Reviewing a nanobody against a Campylobacter beta-lactamase

Target sequence, possibly a single domain of the beta-lactamase: MKKIVFLALILSLASGFDIDDYDRGNEALNAGDYATAYEIFYDGCEQKDVLSCEALGDMFVNEEINEQMDSDLKKHSNIELGVSYFMKSCDLGYQNACDDVMSLKDDLNITLPSGVYENAKARYDELFEEFKEQEANKTVEEEESKAKK

Starting nanobody: QVQLVESGGGSVQAGGSLRLSCAASGQKLRPKNMGWFRQAPGKEREGVAALLGSPGIAYYADSVKGRFTVSLDNAKNTVYLQMNSLKPEDTALYYCAASQRGYTIEFFLKNAEYWGQGTQVTVSA

In silico complex, binder last:
């Protein structure tokens, strides 16, 4: 039964993980179908989808995953796993996930492992500078486009 | 859980400006997406502008691009909507909305979880 359902989901994802797959994960999550949401976001995160890695981190922090879904909970806390997935997303280039790590300390006063906050902040700052550079380049391209008209 | 309070609505003549504010409170973690919607009488509610993430990519409906600007004050958990060059068709009840999850723009527009009570904007010809 579960294998047939999982195979059907894999067949629908045969073209790789994309934004429609991510949205299906959020639909499952909003319906309270945490097992389906977990499987979709886990698959997306394994394929380096930064949104899925962040979503998986959120599911751990919100205690929406149990030991049957992910046996790592036998050895690690929800917060430890949540931070691990946020940092994976952050390292892959999603600055919102870097902010998620910092917010655990800044907003919730959660103690993070040594160096984790500083690593998240450094990565956040690096990505923010890249974002500013991309926005400046869009402005130059728009001005050049207008000049050619 | 999350409370959203809008302010800054009112009446203005066409060509005028207004600035809306939406303060989020009661949430341990700040919302990941915040945005503005509007509903004119007899019409369905529509998305106007949103900030997705931090520092955030701004989304704008085509009808407001170049006239409206959304921005965030992280220190106050407050999102703003600067509305310039207002037109009578901008008359509507404006709502702030938010999500705790990192939604895509299309998903956020259909699935935002937290809503303010709305603030009226009226633009006279």
């Amino acid at each position: 039964m579960k294998k047939i359902v999982f195979l059907a989901l894999i067949l629908s994802l045969a073209s790789g993980f994309d934004i429609d797959d991510y949205d299906r994960g959020n639909e499952a999550l909003n319906a309270g179908d945490y097992a389906t949401a977990y499987e979709i976001f886990y698959d997306g995160c394994e394929q380096k989808d930064v949104l899925s890695c962040e979503a998986l981190g959120d599911m751990f922090v919100n205690e929406e995953i149990n030991e049957q879904m992910d046996s790592d909970l036998k050895k690690h806390s929800n917060i430890e796993l949540g931070v691990s997935y946020f940092m994976k997303s952050c390292d892959l280039g999603y600055q919102n996930a870097c902010d998620d790590v910092m917010s655990l300390k800044d907003d919730l006063n959660i103690t993070l492992p040594s160096g984790v906050y500083e690593n998240a902040k450094a990565r956040y700052d690096e990505l923010f500078e890249e974002f500013k550079e991309q926005e400046a380049n869009k402005t130059v391209e728009e001005e050049e486009s207008k000049a050619k008209k | 859980q999350v409370q959203l309070v809008e302010s800054g609505g009112g009446s203005v003549q066409a060509g005028g400006s207004l600035r809306l504010s939406c303060a989020a409170s009661g949430q341990k973690l700040r919302p990941k997406n915040m945005g503005w919607f509007r509903q004119a009488p007899g019409k369905e509610r529509e998305g106007v502008a949103a900030l997705l993430g931090s520092p955030g990519i701004a989304y704008y409906a085509d009808s407001v691009k170049g006239r409206f600007t959304v921005s965030l004050d992280n220190a106050k958990n407050t999102v703003y909507l600067q509305m310039n060059s207002l037109k009578p068709e901008d008359t509507a009840l404006y709502y702030c909305a938010a999500s705790q999850r990192g939604y895509t723009i299309e998903f956020f527009l259909k699935n935002a979880e937290y809503w303010g009570q709305g603030t009226q904007v009226t633009v006279s010809a």

The site is mostly helical and rich in acidic residues. In the starting design, the binder's R30 and K32 in CDR1 and R101 in CDR3 form salt bridges with these acids. CDR2 lies against target Q95, N96, F128 and F131, while CDR3 also covers the helical stretch from target I19 to N30. All structures and changes in binding described here are computer predictions, not measurements.

Trial 1 swaps R to H at position 101 and T to Y at position 104. Binder R101 touches target L29 and pairs with E64, while T104 rests on target I19 and Y22 and hydrogen-bonds to D23. The pair is computed to be strongly unfavorable. No reliable pose emerges, so a lost salt bridge or crowding by tyrosine can only be suspected.

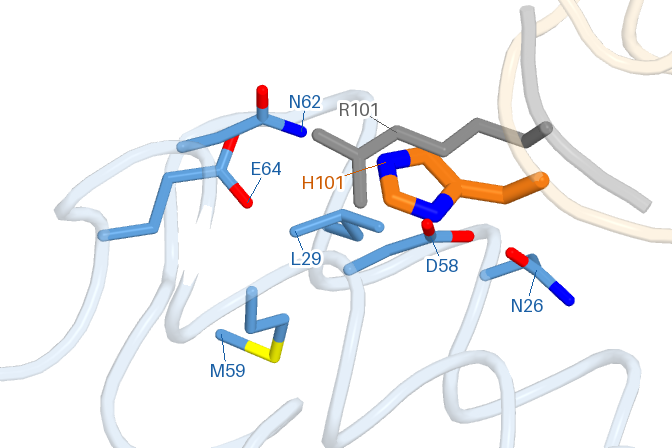
R to H at position 101, old side chain gray and new orange, with target residues including L29, D58 and E64 in blue. Only one of the repeated predictions is pictured each time, with dashes for its possible hydrogen bonds; the text counts only contacts that most of the models share.

Trial 2 changes K to D at position 32 and P to S at position 55. The lysine pairs with target E54, D58 and D100, and the proline meets target Q95, F128 and F131. This is computed to be very unfavorable, with no dependable placement. An aspartate facing that acidic cluster would probably be repelled.

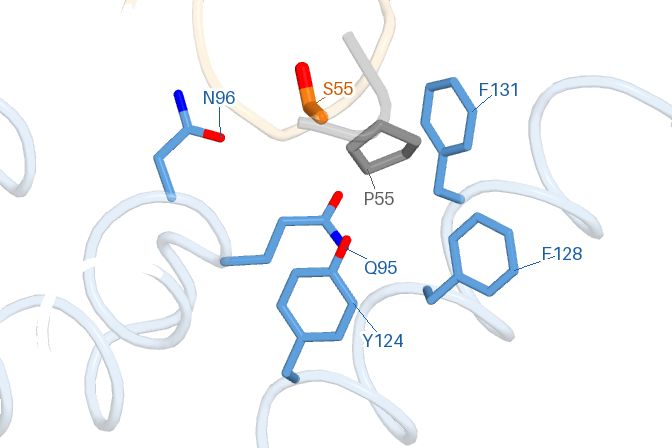
P to S at position 55, overlaid on the earlier pose, near target Q95, F128 and F131.

Trial 3 swaps P to F at position 55, against target Q95, F128 and F131, and E to S at position 106, which has no stable contact. The result is computed to be favorable and becomes the working design. Binder F55 keeps proline's partners and adds target Y124 and L127, while S106 grazes target D23. Nearby, binder S54 gains a hydrogen bond to target N96, and binder I57 reaches target F131. The larger ring probably covers this hydrophobic patch better, though neither swap is tested alone.

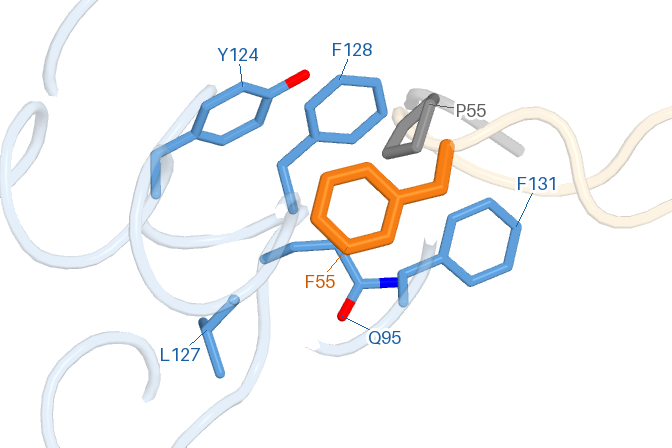
P to F at position 55, with target Q95, Y124, L127, F128 and F131.

Trial 4 combines R to K at position 101, Y to G at position 103 and S to T at position 106. On the target, the arginine contacts L29 and E64, the tyrosine N26 and N30, and the serine only faintly D23. Together they are computed to be strongly unfavorable. The pose moves: K101 lies on target N26 and L29 without the salt bridge, G103 makes a backbone hydrogen bond to target Y94, and binder T104 loses its contacts. Keeping a positive charge seems insufficient to hold this altered loop in place.

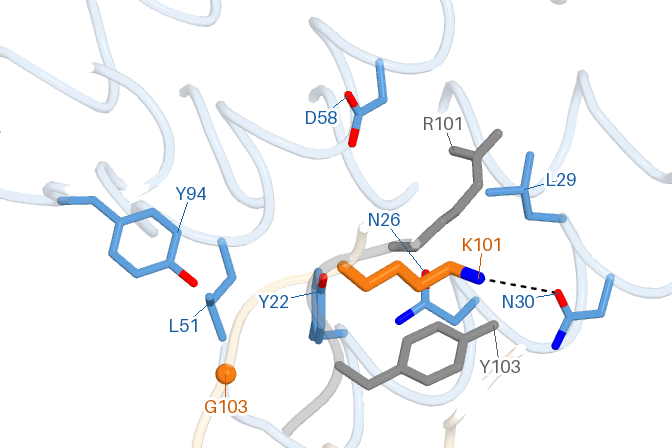
R to K at position 101 and Y to G at position 103, near target N26, L29 and Y94.

Trial 5 swaps F to P at position 55, I to Y at position 57 and A to P at position 112. The phenylalanine covers the hydrophobic patch, the isoleucine touches target F131, and the alanine has no regular partner. The set is computed to be highly unfavorable, and its pose is uncertain. Giving up the phenyl ring is a plausible cause.

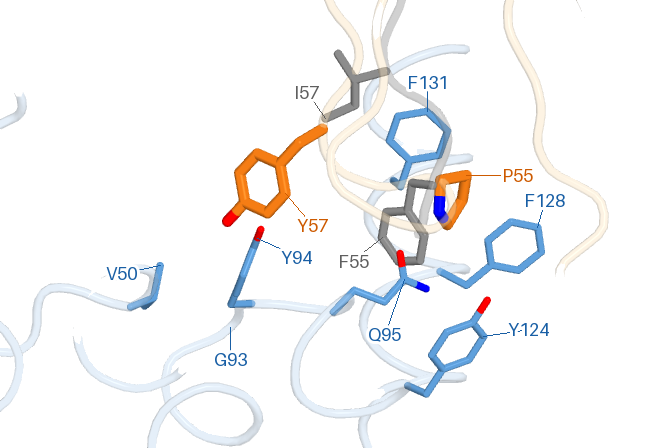
F to P at position 55 and I to Y at position 57, near target Q95, F128 and F131.

Trial 6 changes L to F at position 29, P to L at position 31 and G to N at position 102. The old leucine touches target D107 and L108, the proline has no lasting contact, and the glycine backbone bonds to target Y22. These swaps are computed to be favorable and are carried forward. Binder F29 settles on target V61, N62 and L108, while L31 remains unengaged. N102 keeps the backbone bond and adds hydrogen bonds to target E54 and N96. Either the new packing or the new polar bonds could explain the gain.

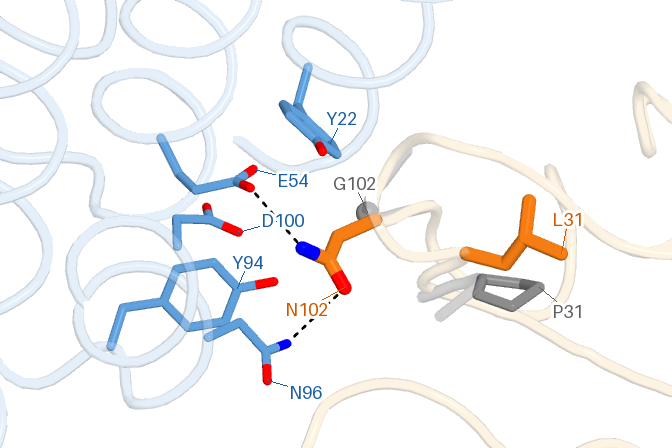
G to N at position 102 and P to L at position 31, with target Y22, E54 and N96.

Trial 7 swaps F to Y at position 55, N to E at position 102 and Y to R at position 103. The old residues contact, respectively, the hydrophobic patch, target Y22, E54 and N96, and target N26. The outcome is computed to be strongly unfavorable, without a trustworthy pose. Glutamate near target E54 may be repelled, and the added hydroxyl may suit the patch poorly.

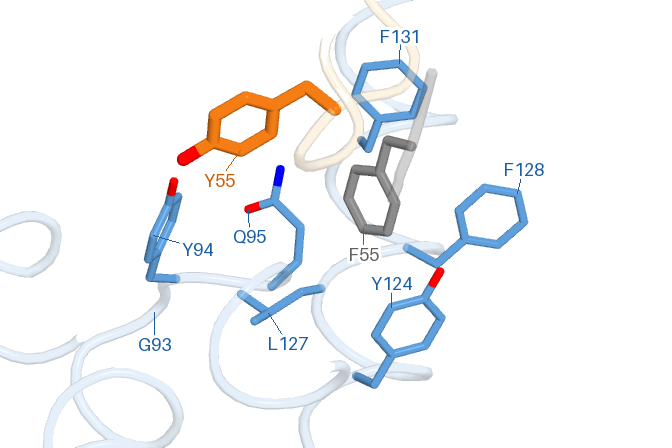
F to Y at position 55, overlaid on the earlier pose, near target Y124, F128 and F131.

Trial 8 makes R to K at position 30, I to N at position 57 and N to S at position 111. On the target, the arginine pairs with D99 and D107, the isoleucine meets F131, and the asparagine brushes N30. The effect is computed to be about neutral, so the working design stands. K30 pairs only with target D99, and the other new residues make marginal contact. Gains elsewhere, including a salt bridge from binder K110 to target E27, may offset the losses.

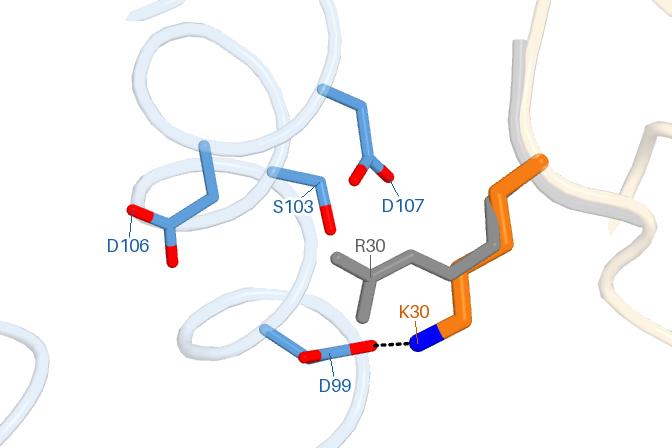
R to K at position 30, near target D99 and D107.

Trial 9 swaps G to E at position 53, I to R at position 57 and R to Y at position 101. The glycine skims target N96, the isoleucine touches target F131, and the arginine contacts target L29 and E64. This is computed to be very unfavorable. E53 only grazes target Y94, R57 finds no steady partner, and Y101 trades the salt bridge for a hydrogen bond. Binder S54 also loses its backbone bond to target N96, so both loops probably suffer.

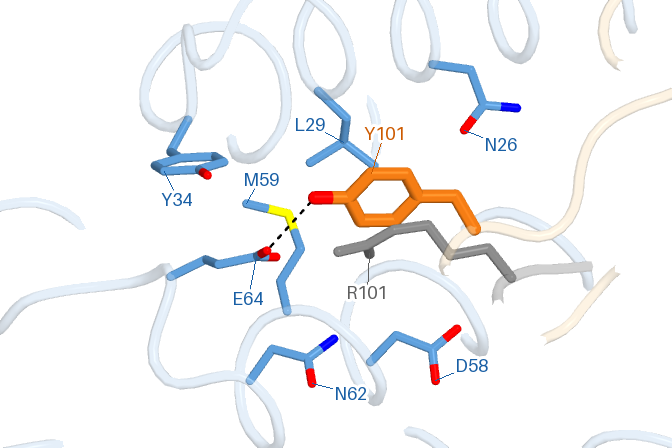
R to Y at position 101, near target L29, D58 and E64.

Trial 10 changes S to A at position 54, F to Y at position 55 and R to F at position 101. The serine bonds to target N96 and touches D99 and Y124, the phenylalanine covers the patch, and the arginine pairs with target E64. Computed to be strongly unfavorable, the variant cannot be placed reliably. Removing both the serine hydroxyl and the arginine charge may cost important polar contacts.

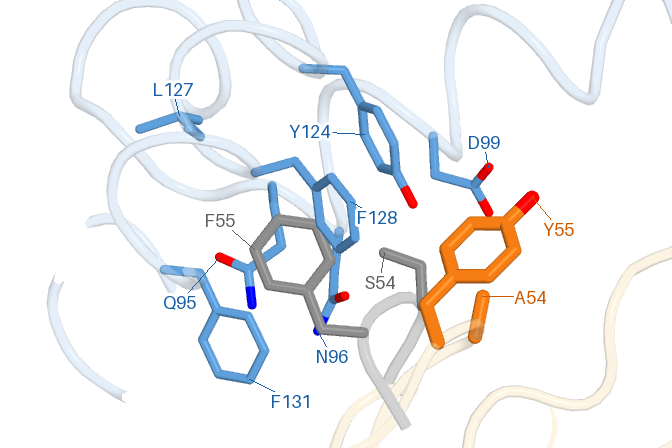
F to Y at position 55 and S to A at position 54, overlaid on the earlier pose, near target N96, D99 and Y124.

Trial 11 swaps R to I at position 101, which contacts target L29 and E64, and N to D at position 111, which brushes target N30. The pair is computed to be highly unfavorable and yields no clear pose. Both swaps make the binder more negative, likely a poor match for this acidic surface.

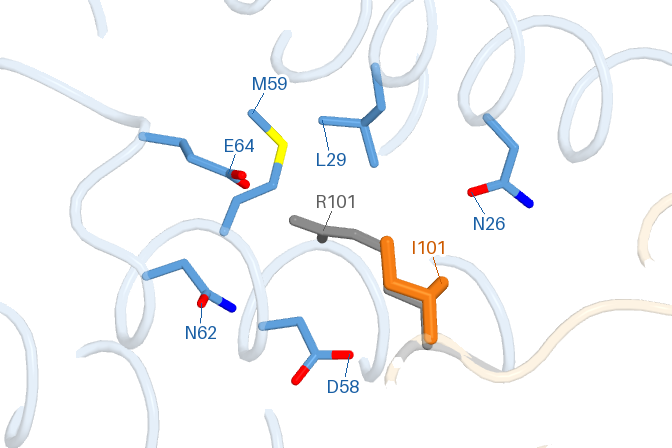
R to I at position 101, overlaid on the earlier pose, near target L29 and E64.

Trial 12 swaps Q to T at position 100, which skims target N62, and A to P at position 112, which has no regular partner. This is computed to be favorable, and both enter the working design. Neither new residue steadily touches the target, although binder R101 now rests against target D58. The contacts do not clearly explain the gain; a better-shaped CDR3 is one possibility.

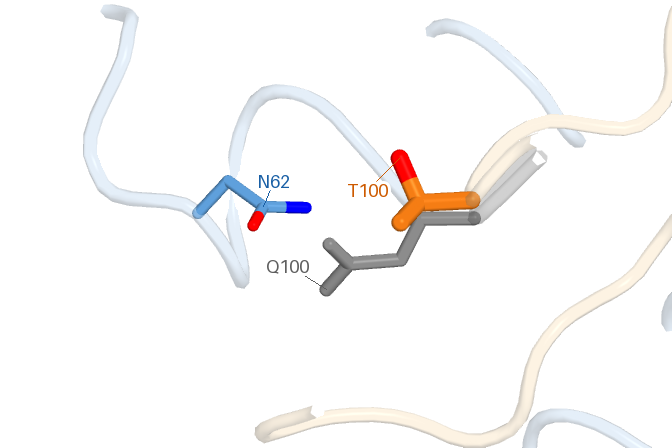
Q to T at position 100, with target N62.

Trial 13 changes F to V at position 29 and R to N at position 101. The ring lies on target V61, N62 and L108, and the arginine contacts target D58 and E64. The combination is computed to be strongly unfavorable, leaving the pose unresolved. The shorter side chains may fall short of their partners, and asparagine cannot form a salt bridge.

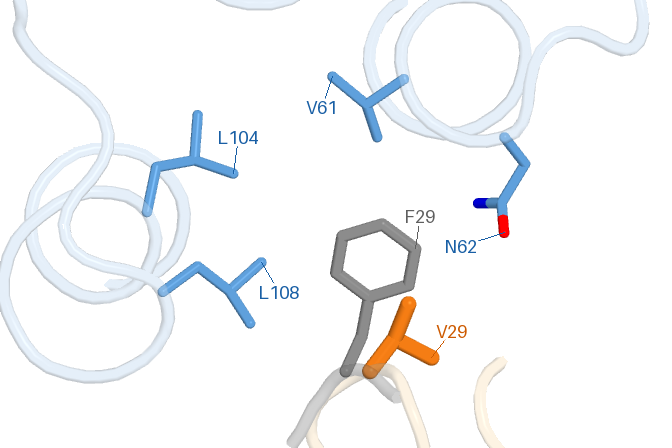
F to V at position 29, overlaid on the earlier pose, near target V61, N62 and L108.

Trial 14 swaps F to W at position 55, on the hydrophobic patch, and F to M at position 107, against target D23, N26 and E27. The result is computed to be unfavorable. Both replacements keep their neighbors, and W55 adds a hydrogen bond to target Y124. However, binder S54, I57 and R101 each lose some packing, suggesting that the new shapes disturb the surrounding fit.

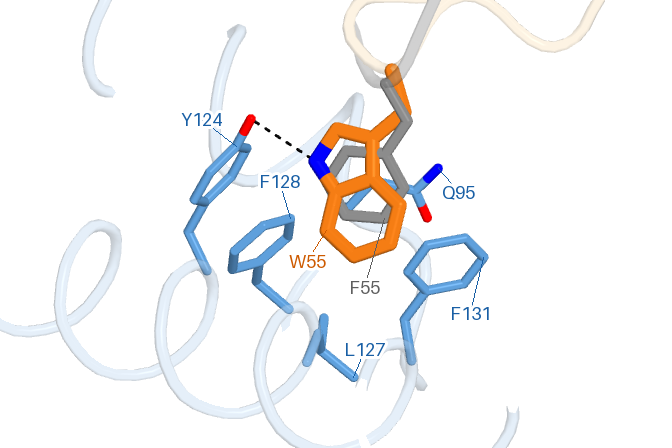
F to W at position 55, with target Q95, Y124, L127, F128 and F131.

Trial 15 makes R to S at position 30 and F to L at position 107. The arginine pairs with target D99 and D107, and the ring lies along target D23, N26 and E27. This is computed to be very unfavorable, with no credible pose. Lost charge pairing and a smaller packing surface could both contribute.

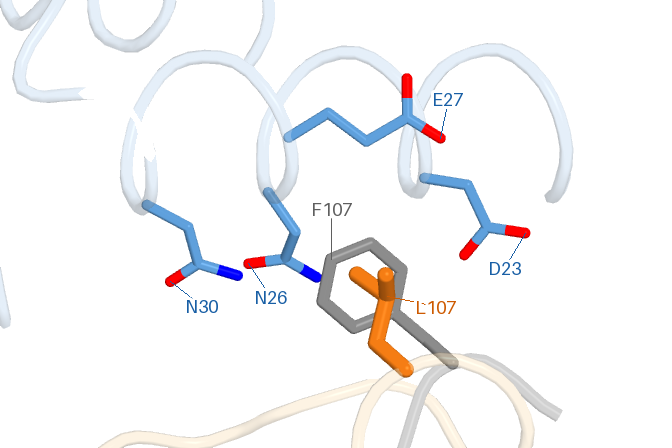
F to L at position 107, near target D23, N26 and E27.

Trial 16 swaps F to I at position 29, F to V at position 55 and N to D at position 102. The first ring meets target V61, N62 and L108, the second covers the patch, and the asparagine bonds to target Y22, E54 and N96. The set is computed to be strongly unfavorable. I29 only grazes target N62, and V55 retains just target Q95. D102 still forms hydrogen bonds but puts its charge beside target E54, so repulsion probably compounds the lost packing.

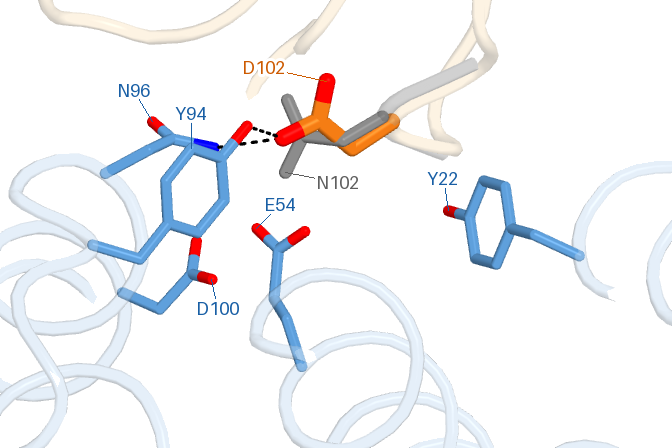
N to D at position 102, near target Y22, E54, Y94 and N96.

Trial 17 changes F to I at position 55, I to P at position 57 and Y to S at position 103. These sit on the patch, target F131 and target N26, respectively. The change is computed to be unfavorable. On the target, I55 reaches only Q95 and F128, P57 keeps F131, and the new serine brushes Y22 and N26. Binder K32 also loses its salt bridges to target E54 and D58, which may add to the cost of thinner packing.

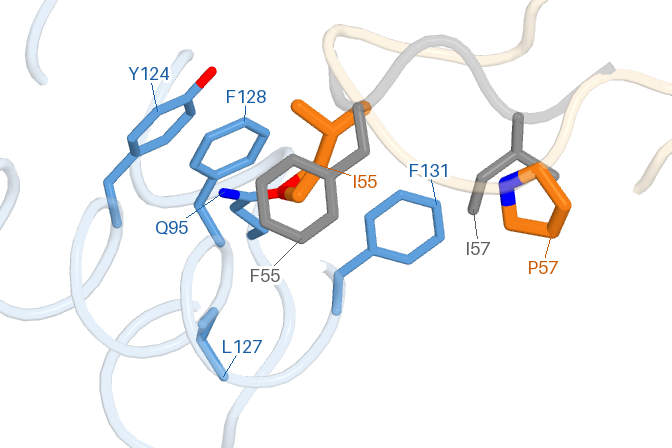
F to I at position 55 and I to P at position 57, near target Q95, F128 and F131.

The best design is that of trial 12, which also carries the swaps from trials 3 and 6. It is computed to be far more favorable than the start.

Final nanobody: QVQLVESGGGSVQAGGSLRLSCAASGQKFRLKNMGWFRQAPGKEREGVAALLGSFGIAYYADSVKGRFTVSLDNAKNTVYLQMNSLKPEDTALYYCAASTRNYTISFFLKNPEYWGQGTQVTVSA

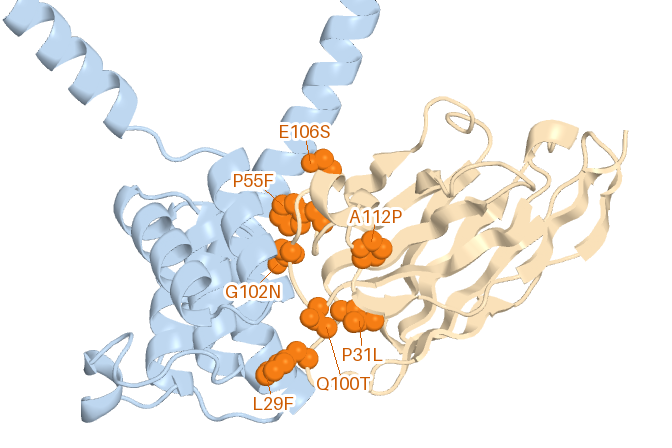
The final complex, target pale blue and binder pale orange, with side chains that differ from the start as orange spheres.

The predictions favor positive side chains facing the target's acids: binder R30 at target D99 and D107, K32 at target E54, D58 and D100, and R101 at target E64. Lysine appears tolerable at position 30, whereas every variant replacing R101 is computed to be strongly unfavorable. They also favor phenylalanine at binder positions 29, 55 and 107, with I57 beside the hydrophobic patch, and neutral hydrogen-bonding residues at 54 and 102, both reaching target N96. Binder Y103 and T104 complete the contact with the helix around target Y22 and N26. The predictions argue against acids at binder positions 32 and 102, smaller replacements for the interface rings, and tyrosine or tryptophan at 55. Because swaps always come in groups, each single-position preference remains an inference.